Biochemist: The target is a 2Fe-2S ferredoxin-type domain-containing protein from Pseudomonadota: MPPLNIVTFEHNGQTIAVEPGTRLIAAARQAGIFITSDCGGAGECGKCFVTIRDAEAPTPLDLRHVPPDRLVDGARLSCQYIVRRDCSVYIPPGKRRLNRFD

The starting binder is a nanobody: QVQLVESGGGLVQAGGSLKVSCAASGRTSSTYLMAWFRQAPGKEREFVSGISSNGFAIYADSVKGRFTISRDNTKNTVSLQMDSLKPEDTAVYYCAAISRSGVIVNNYRGVDYWGQGTQVTVSS

Computed backbone of the complex, before any changes:
Amino acid sequence: MPPLNIVTFEHNGQTIAVEPGTRLIAAARQAGIFITSDCGGAGECGKCFVTIRDAEAPTPLDLRHVPPDRLVDGARLSCQYIVRRDCSVYIPPGKRRLNRFD
Amino acid sequence: QVQLVESGGGLVQAGGSLKVSCAASGRTSSTYLMAWFRQAPGKEREFVSGISSNGFAIYADSVKGRFTISRDNTKNTVSLQMDSLKPEDTAVYYCAAISRSGVIVNNYRGVDYWGQGTQVTVSS
């Protein structure tokens, strides 16, 4: 059994266990947090970025879609971010939907 | 199957320190998330601290800065060093193991295996 990673959501303190390789937007969904995304996870709309503590280097899609000042603060596209280690994530209220059908 | 056995509980004065330990036996438990929960009389079991297989630690706000969790994967043990103890820390402390993905770690409903508990009593 592979070791589990934990993802802590700063807005409510919830911590979820996920398998390594889980996309961050999927980890949030498993915790009941529905991050805004218009492109179905393709990384082309730029709407799903969230702030990650000690984030890994930006991908080319992050560079294209995430405002440069937010990249410095650790913003990354949650639909493209692969959880490879334990991390903490801030998702602002405007990026969280009340249910997944919106 | 995993069996968890706690030790190190006891009576201590407020402001004092105590260390509780948990020994895990059974199949490879080095990949589990390990945690401490506690239950005071008349209260629900509450999360205290957790530690990932890689040593990443999380703490409940009420104990942050006073408690330190650690693990030794070669001996399959997890320990909780409790400093600056307060009477409200009085509880039965339970070792817990979480082996499933997709569960909320800091909720007792996500725990797969429980120890029997060890009593910690902090006198004023």
């Amino acid at each position: 059994m592979p070791p589990l990673n934990i993802v802590t959501f700063e807005h409510n303190g919830q911590t979820i266990a996920v398998e390594p390789g889980t996309r961050l937007i999927a980890a949030a969904r498993q915790a009941g947090i529905f991050i805004t995304s218009d492109c179905g996870g393709a990384g082309e709309c730029g709407k799903c970025f969230v702030t990650i503590r000690d984030a890994e280097a930006p991908t080319p899609l992050d560079l294209r879609h995430v405002p440069p000042d937010r990249l410095v603060d650790g913003a990354r596209l949650s639909c493209q971010y692969i959880v490879r280690r334990d991390c903490s994530v801030y998702i602002p209220p405007g990026k969280r939907r009340l249910n997944r059908f919106d | 199957q995993v069996q968890l056995v706690e030790s190190g509980g006891g009576l201590v004065q407020a402001g004092g320190s105590l260390k509780v330990s948990c020994a895990a036996s059974g199949r490879t438990s080095s990949t589990y998330l390990m945690a401490w929960f506690r239950q005071a009389p008349g209260k629900e079991r509450e999360f205290v601290s957790g530690i990932s297989s890689n040593g990443f630690a999380i703490y409940a706000d009420s104990v942050k800065g006073r408690f330190t969790i650690s693990r030794d994967n070669t001996k399959n043990t997890v320990s909780l060093q409790m400093d600056s103890l307060k009477p409200e820390d009085t509880a039965v402390y339970y070792c817990a193991a979480i082996s499933r993905s997709g569960v909320i770690v800091n909720n007792y409903r996500g725990v797969d295996y429980w120890g029997q508990g060890t009593q910690v009593t902090v006198s004023s």

How does it sit?

Structural biologist: Every structure and binding outcome here is predicted, not measured. Numbering runs sequentially along each chain. CDR3 pairs its backbone with the target's strand at T15 and A17, while binder L33, F56 and I58 gather around target I6. Binder S52 hydrogen-bonds to target D86.

Biochemist: The first step makes G102M and V105I in CDR3, where the old residues pair with target A17 and T15 respectively. Does this reduce binding?

Structural biologist: No, predicted binding increases, and this becomes the reference, our best so far. Both backbone bonds remain. M102 reaches the target's helix at A26, A27 and Q30, and I105 adds target I6 and I16. Extra nonpolar burial probably helps, though neither mutation is isolated.

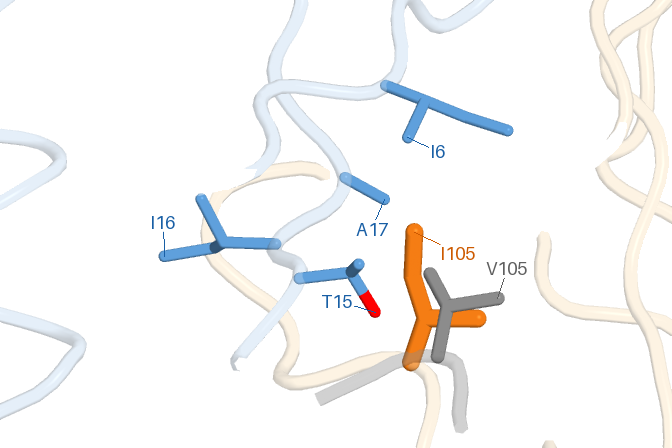
V105I beside target I6, T15, I16 and A17, with the old side chain gray, the new orange and target residues blue. Throughout, dashed lines are the polar contacts of just the one model drawn; the text follows the consensus of the predictions, so the two can differ.

Biochemist: CDR1's L33 rests against target I6. Does L33R bind less or more avidly?

Structural biologist: Far less avidly, by prediction, with no reliable pose. A charge likely suits this hydrophobic patch poorly.

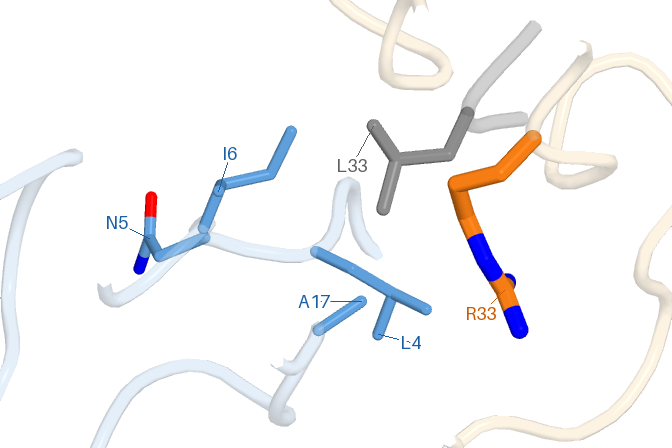
L33R with target L4, N5, I6 and A17.

Biochemist: CDR3's I104 contacts target I16 and A31. Does I104F outperform the reference?

Structural biologist: No, it is predicted to underperform. The ring touches target Q14 and A31 but loses I16, suggesting a poorer fit between strand and helix.

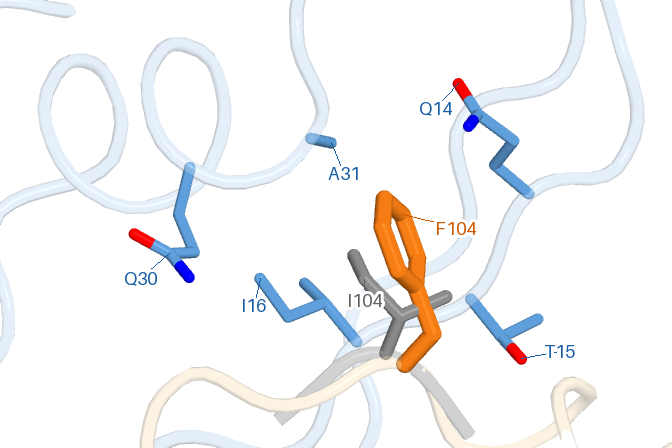
I104F with target Q14, I16 and A31.

Biochemist: CDR2's F56 contacts target I6 and D86, and binder I105 spans target I6 and T15 through A17. Do F56Y and I105K give a stronger or weaker binder?

Structural biologist: Much weaker, as modelled. Y56 keeps both contacts, but K105 only grazes the strand, and binder 104 takes over the bond to target T15. Lysine may avoid burial, shifting the pairing.

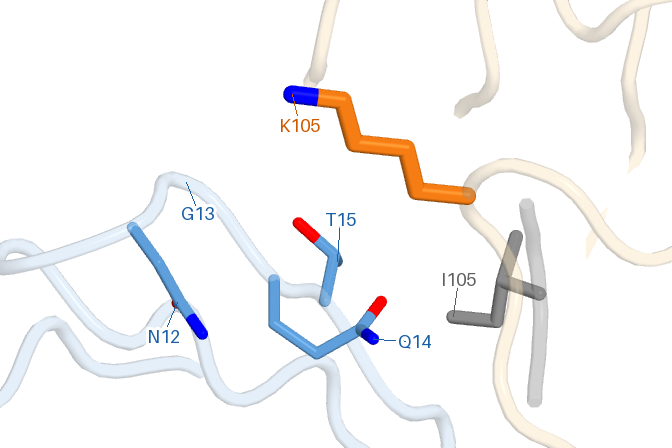
I105K near target G13, Q14 and T15, with the reference laid onto the new pose.

Biochemist: CDR3's R100 only brushes target L4 and A17. Is R100F an upgrade?

Structural biologist: No, a predicted downgrade. F100 finds no steady partner, and losing such faint contacts hardly explains the result.

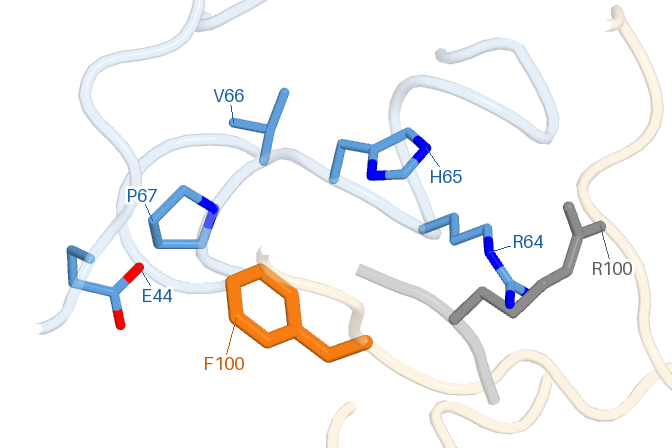
R100F with target E44, R64 and H65, the reference laid onto the new pose.

Biochemist: Back to binder L33, against target I6. Say whether L33I raises binding.

Structural biologist: It does in the prediction, and becomes the reference. I33 touches target L4 and A17 as well as I6. Branching nearer the backbone apparently fits this patch better.

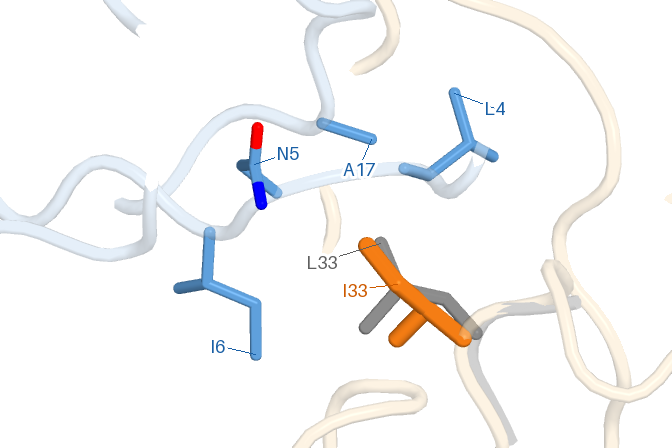
L33I with target L4, I6 and A17.

Biochemist: Binder S52 and F56 both meet target I6 and D86, and I105 lies along the strand. Do S52Y, F56L and I105L reduce binding?

Structural biologist: Yes, predicted binding falls sharply, leaving no dependable pose. Tyrosine may crowd serine's place, but any of the three could be responsible.

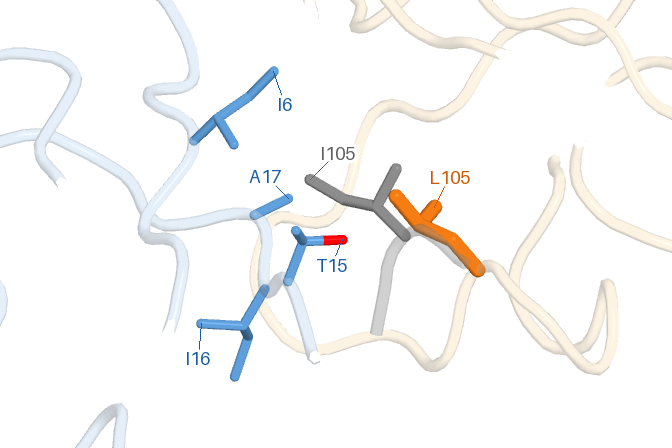
I105L with target I6, T15, I16 and A17, the variant laid onto the reference pose.

Biochemist: In CDR3, S99 grazes target L4 and D112 has no steady contact. With S99I and D112A, is binding less or more avid?

Structural biologist: About equally avid, as computed, so the reference stays. I99 only skims target M1 and L4, and A112 remains unengaged. Both seem peripheral.

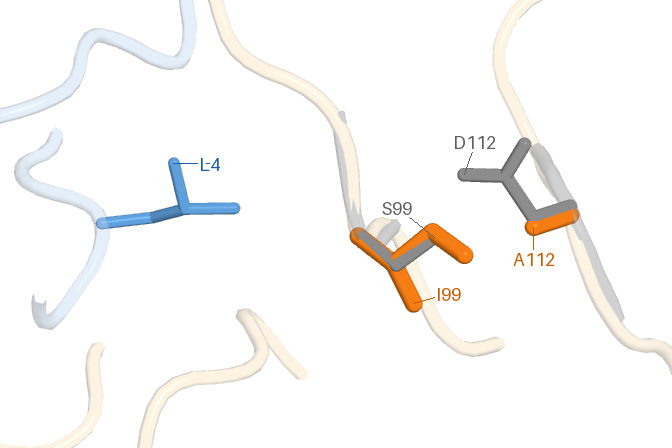
S99I and D112A with target L4.

Biochemist: Does F56K, replacing the ring against target I6 and D86, outperform the reference?

Structural biologist: No, they are predicted to perform alike, and F56 stays. K56 loses target I6 but keeps D86, where charge attraction may compensate.

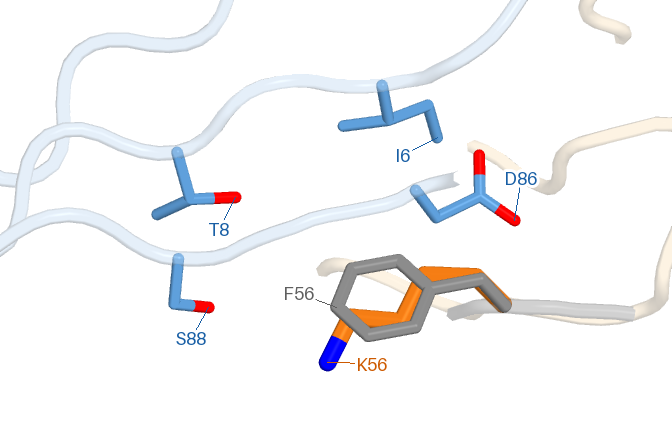
F56K with target I6, T8, D86 and S88.

Biochemist: CDR1's Y32 brushes target M1, and binder M102 leans on the helix. With Y32M and M102G, stronger or weaker?

Structural biologist: Weaker, in the prediction. M32 makes no steady contact. G102 keeps its backbone bond to target A17 but loses the helix, plausibly the greater cost.

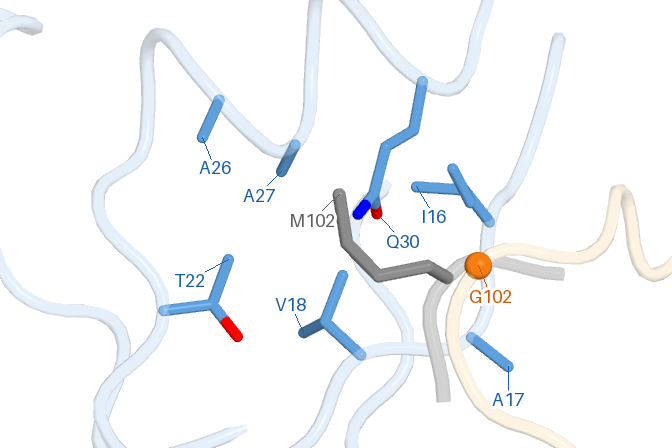
M102G with target A17, A26, A27 and Q30.

Biochemist: Binder I51 grazes target I6, S101 meets target V18 and E19, and I105 lines the strand. Are I51T, S101G and I105V an upgrade?

Structural biologist: No, a large predicted downgrade. T51 still grazes target I6, and G101 retains only a backbone bond to target E19. V105 loses its pairing with target T15. Valine paired there in the starting design, so the combination may be what loosens the loop.

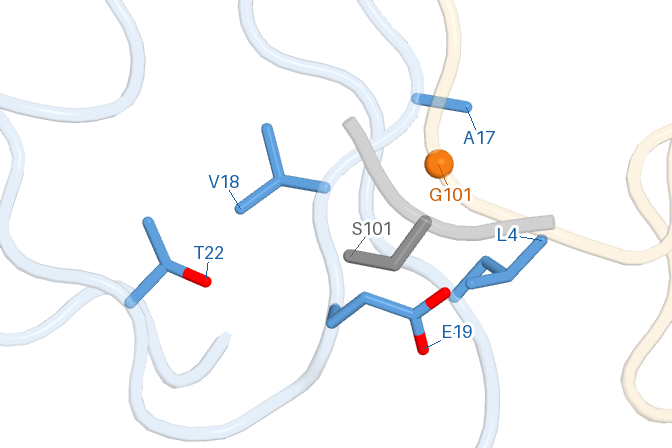
S101G with target V18, E19 and T22.

Biochemist: Binder I104 sits between target I16 and A31. Say whether I104L raises binding.

Structural biologist: It doesn't; predicted binding is flat, and the reference stays. Leucine keeps both contacts, so either aliphatic shape seems acceptable.

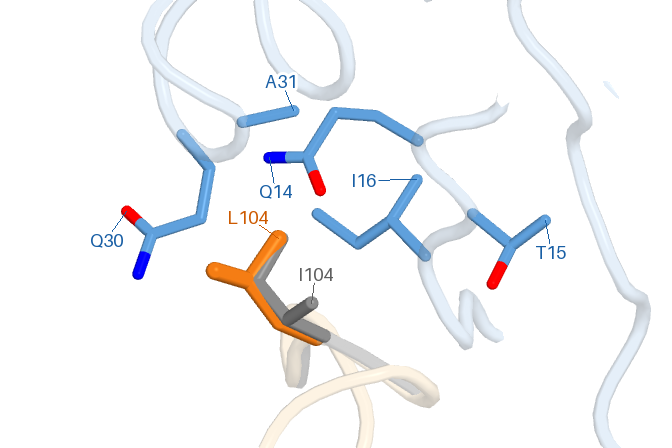
I104L with target I16, Q30 and A31.

Biochemist: Binder I33 covers target L4, I6 and A17, S52 bonds to target D86, and M102 meets the helix. Do I33L, S52T and M102G reduce binding?

Structural biologist: Yes, greatly, by prediction. T52 keeps its bond, but L33 holds only target I6 and G102 leaves the helix. Binder T31 also loses its backbone bond to target L4. These losses probably add up.

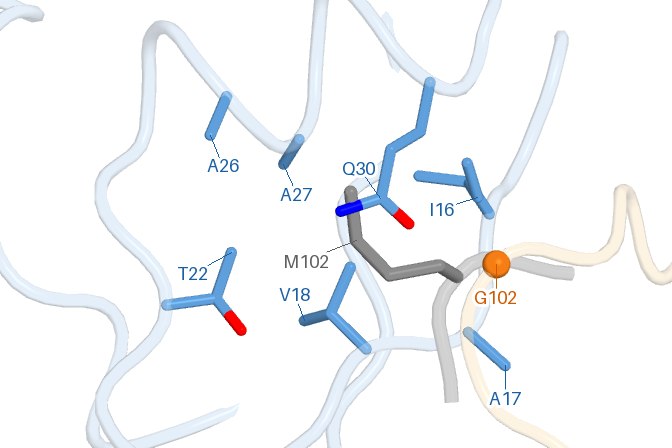
M102G with target A17, A26, A27 and Q30.

Biochemist: Binder R100 brushes target L4 and A17, while V103 and I105 pair with target A17 and T15. With R100H, V103N and I105V, less or more avid?

Structural biologist: Far less avid, as modelled. H100 changes little, but positions 103 and 105 lose their backbone bonds, and binder I104 pairs with target T15 instead. The loop appears to slip out of register, perhaps because asparagine favors strands less than valine.

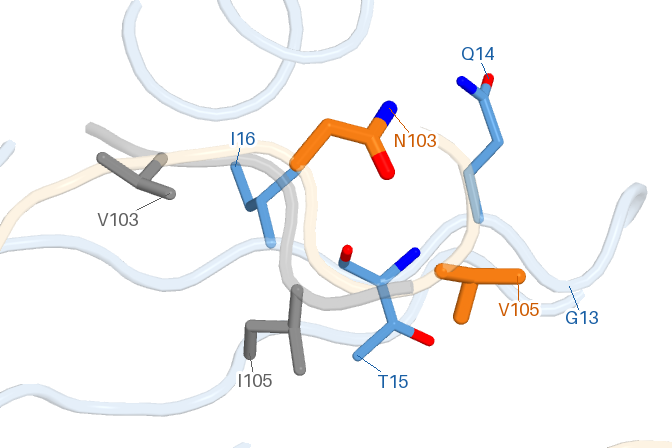
I105V and V103N with target G13 through I16, the reference laid onto the new pose.

Biochemist: Binder Y32 and S99 lightly touch target M1 and L4 respectively, and S52 bonds to target D86. Does a variant with Y32K, S52I and S99D outperform the reference?

Structural biologist: No, it is predicted to underperform badly, with no trustworthy pose. Isoleucine cannot supply serine's side-chain hydrogen bond, though the new charges may also matter.

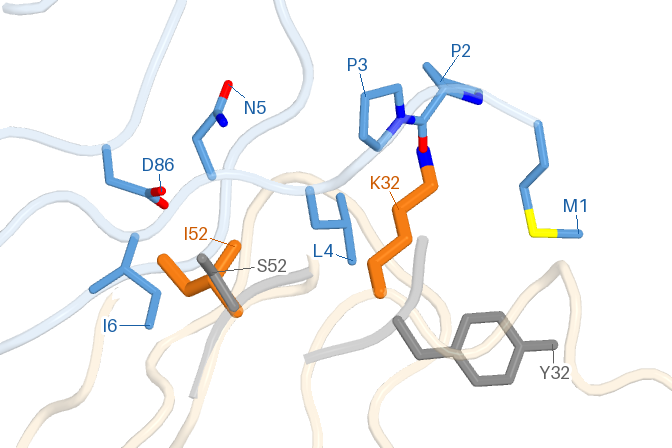
S52I and Y32K with target M1, L4, I6 and D86, the variant laid onto the reference pose.

Biochemist: Binder M102 contacts target A26, A27 and Q30. With M102H, stronger or weaker?

Structural biologist: Much weaker, as computed. H102 keeps the backbone bond to target A17 but touches only Q30 on the helix. A rigid, polar ring probably fits worse than flexible methionine.

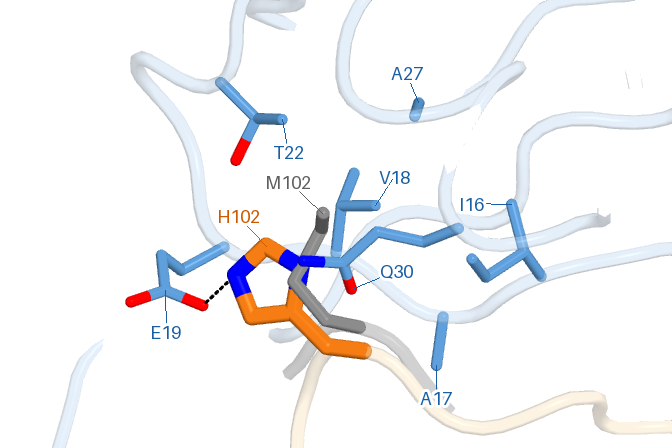
M102H with target A17, A27 and Q30.

Biochemist: Binder I58 contacts target I6 and T15, I104 meets target I16 and A31, and G110 has no steady partner. Are I58V, I104L and G110N an upgrade?

Structural biologist: Yes, a predicted upgrade, and the new reference. V58 trades target I6 for T8, L104 adds target Q14, and N110 stays unengaged. Binder F56 gains target T8 and C87, while M102 loses target A26 and A27. I104L alone was neutral, so CDR2 may be settling better, but the credit is uncertain.

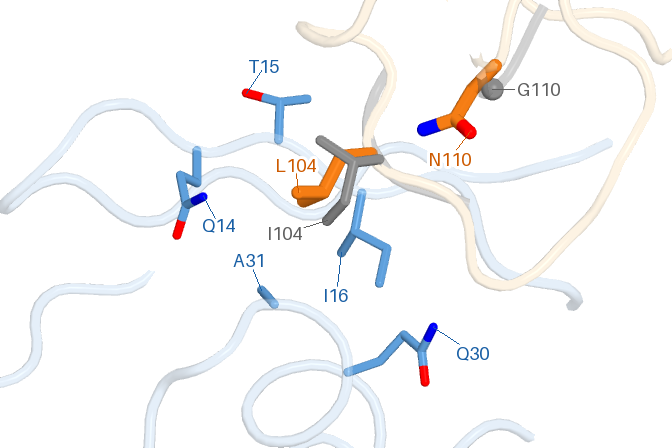
I104L and G110N with target Q14, I16 and A31.

Biochemist: Binder G50 grazes target I6, S52 bonds to target D86, and N106 bonds to the target's backbone at G13 and T15. Say whether G50I, S52N and N106Y raise binding.

Structural biologist: They don't; they lower predicted binding steeply. I50 presses against target I6, N52 adds a bond to target L4, and Y106 still bonds to target G13 and T15. However, binder T31 loses its bond to target L4, and F56 loses target T8 and C87. Added bulk may displace these neighbors.

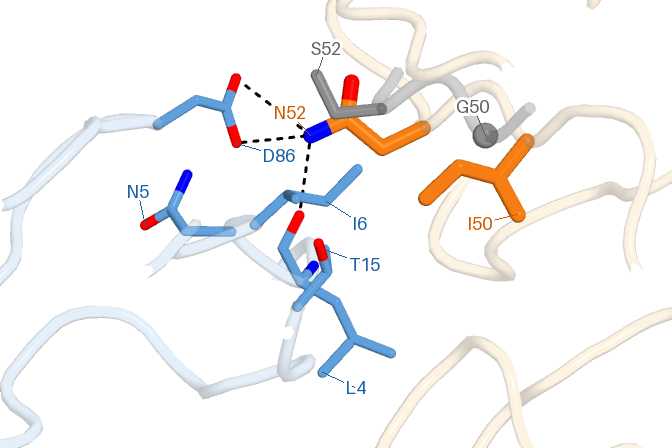
S52N and G50I with target L4, I6, T15 and D86.

Biochemist: Which design is best overall?

Structural biologist: The one carrying L33I, I58V, G102M, I104L, V105I and G110N, predicted to bind far better than the start: QVQLVESGGGLVQAGGSLKVSCAASGRTSSTYIMAWFRQAPGKEREFVSGISSNGFAVYADSVKGRFTISRDNTKNTVSLQMDSLKPEDTAVYYCAAISRSMVLINNYRNVDYWGQGTQVTVSS

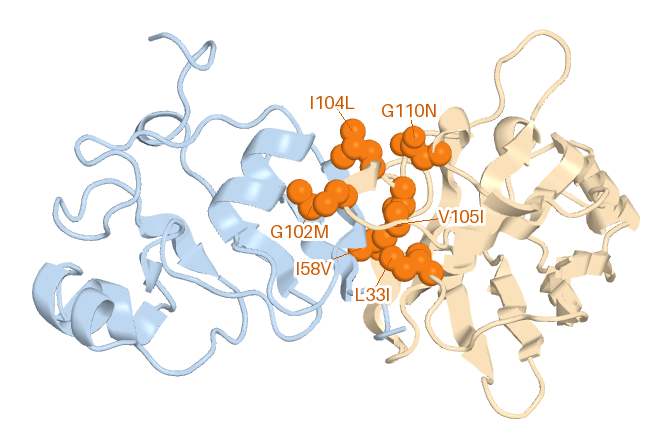
The final complex, target pale blue and binder pale orange, with side chains that differ from the start as orange spheres.

Biochemist: What does this target want?

Structural biologist: The predictions favor CDR3 paired in register with target T15 and A17, through binder M102, V103 and I105, with S101 and N106 hydrogen-bonding at either end. Methionine at 102 reaches the target's helix, and leucine or isoleucine at 104 fits between target I16 and A31. The patch around target I6 favors isoleucine at binder 33 and, less certainly, at 105, with valine at 58 alongside. Binder T31 pairs with target L4. Near target D86, binder 56 accepts phenylalanine or lysine, while serine looks safest at 52, though it was only replaced in combinations. The predictions disfavor charge at 33 and probably 105, rings at 102 and 104, phenylalanine at 100, and combinations that shift the strand pairing.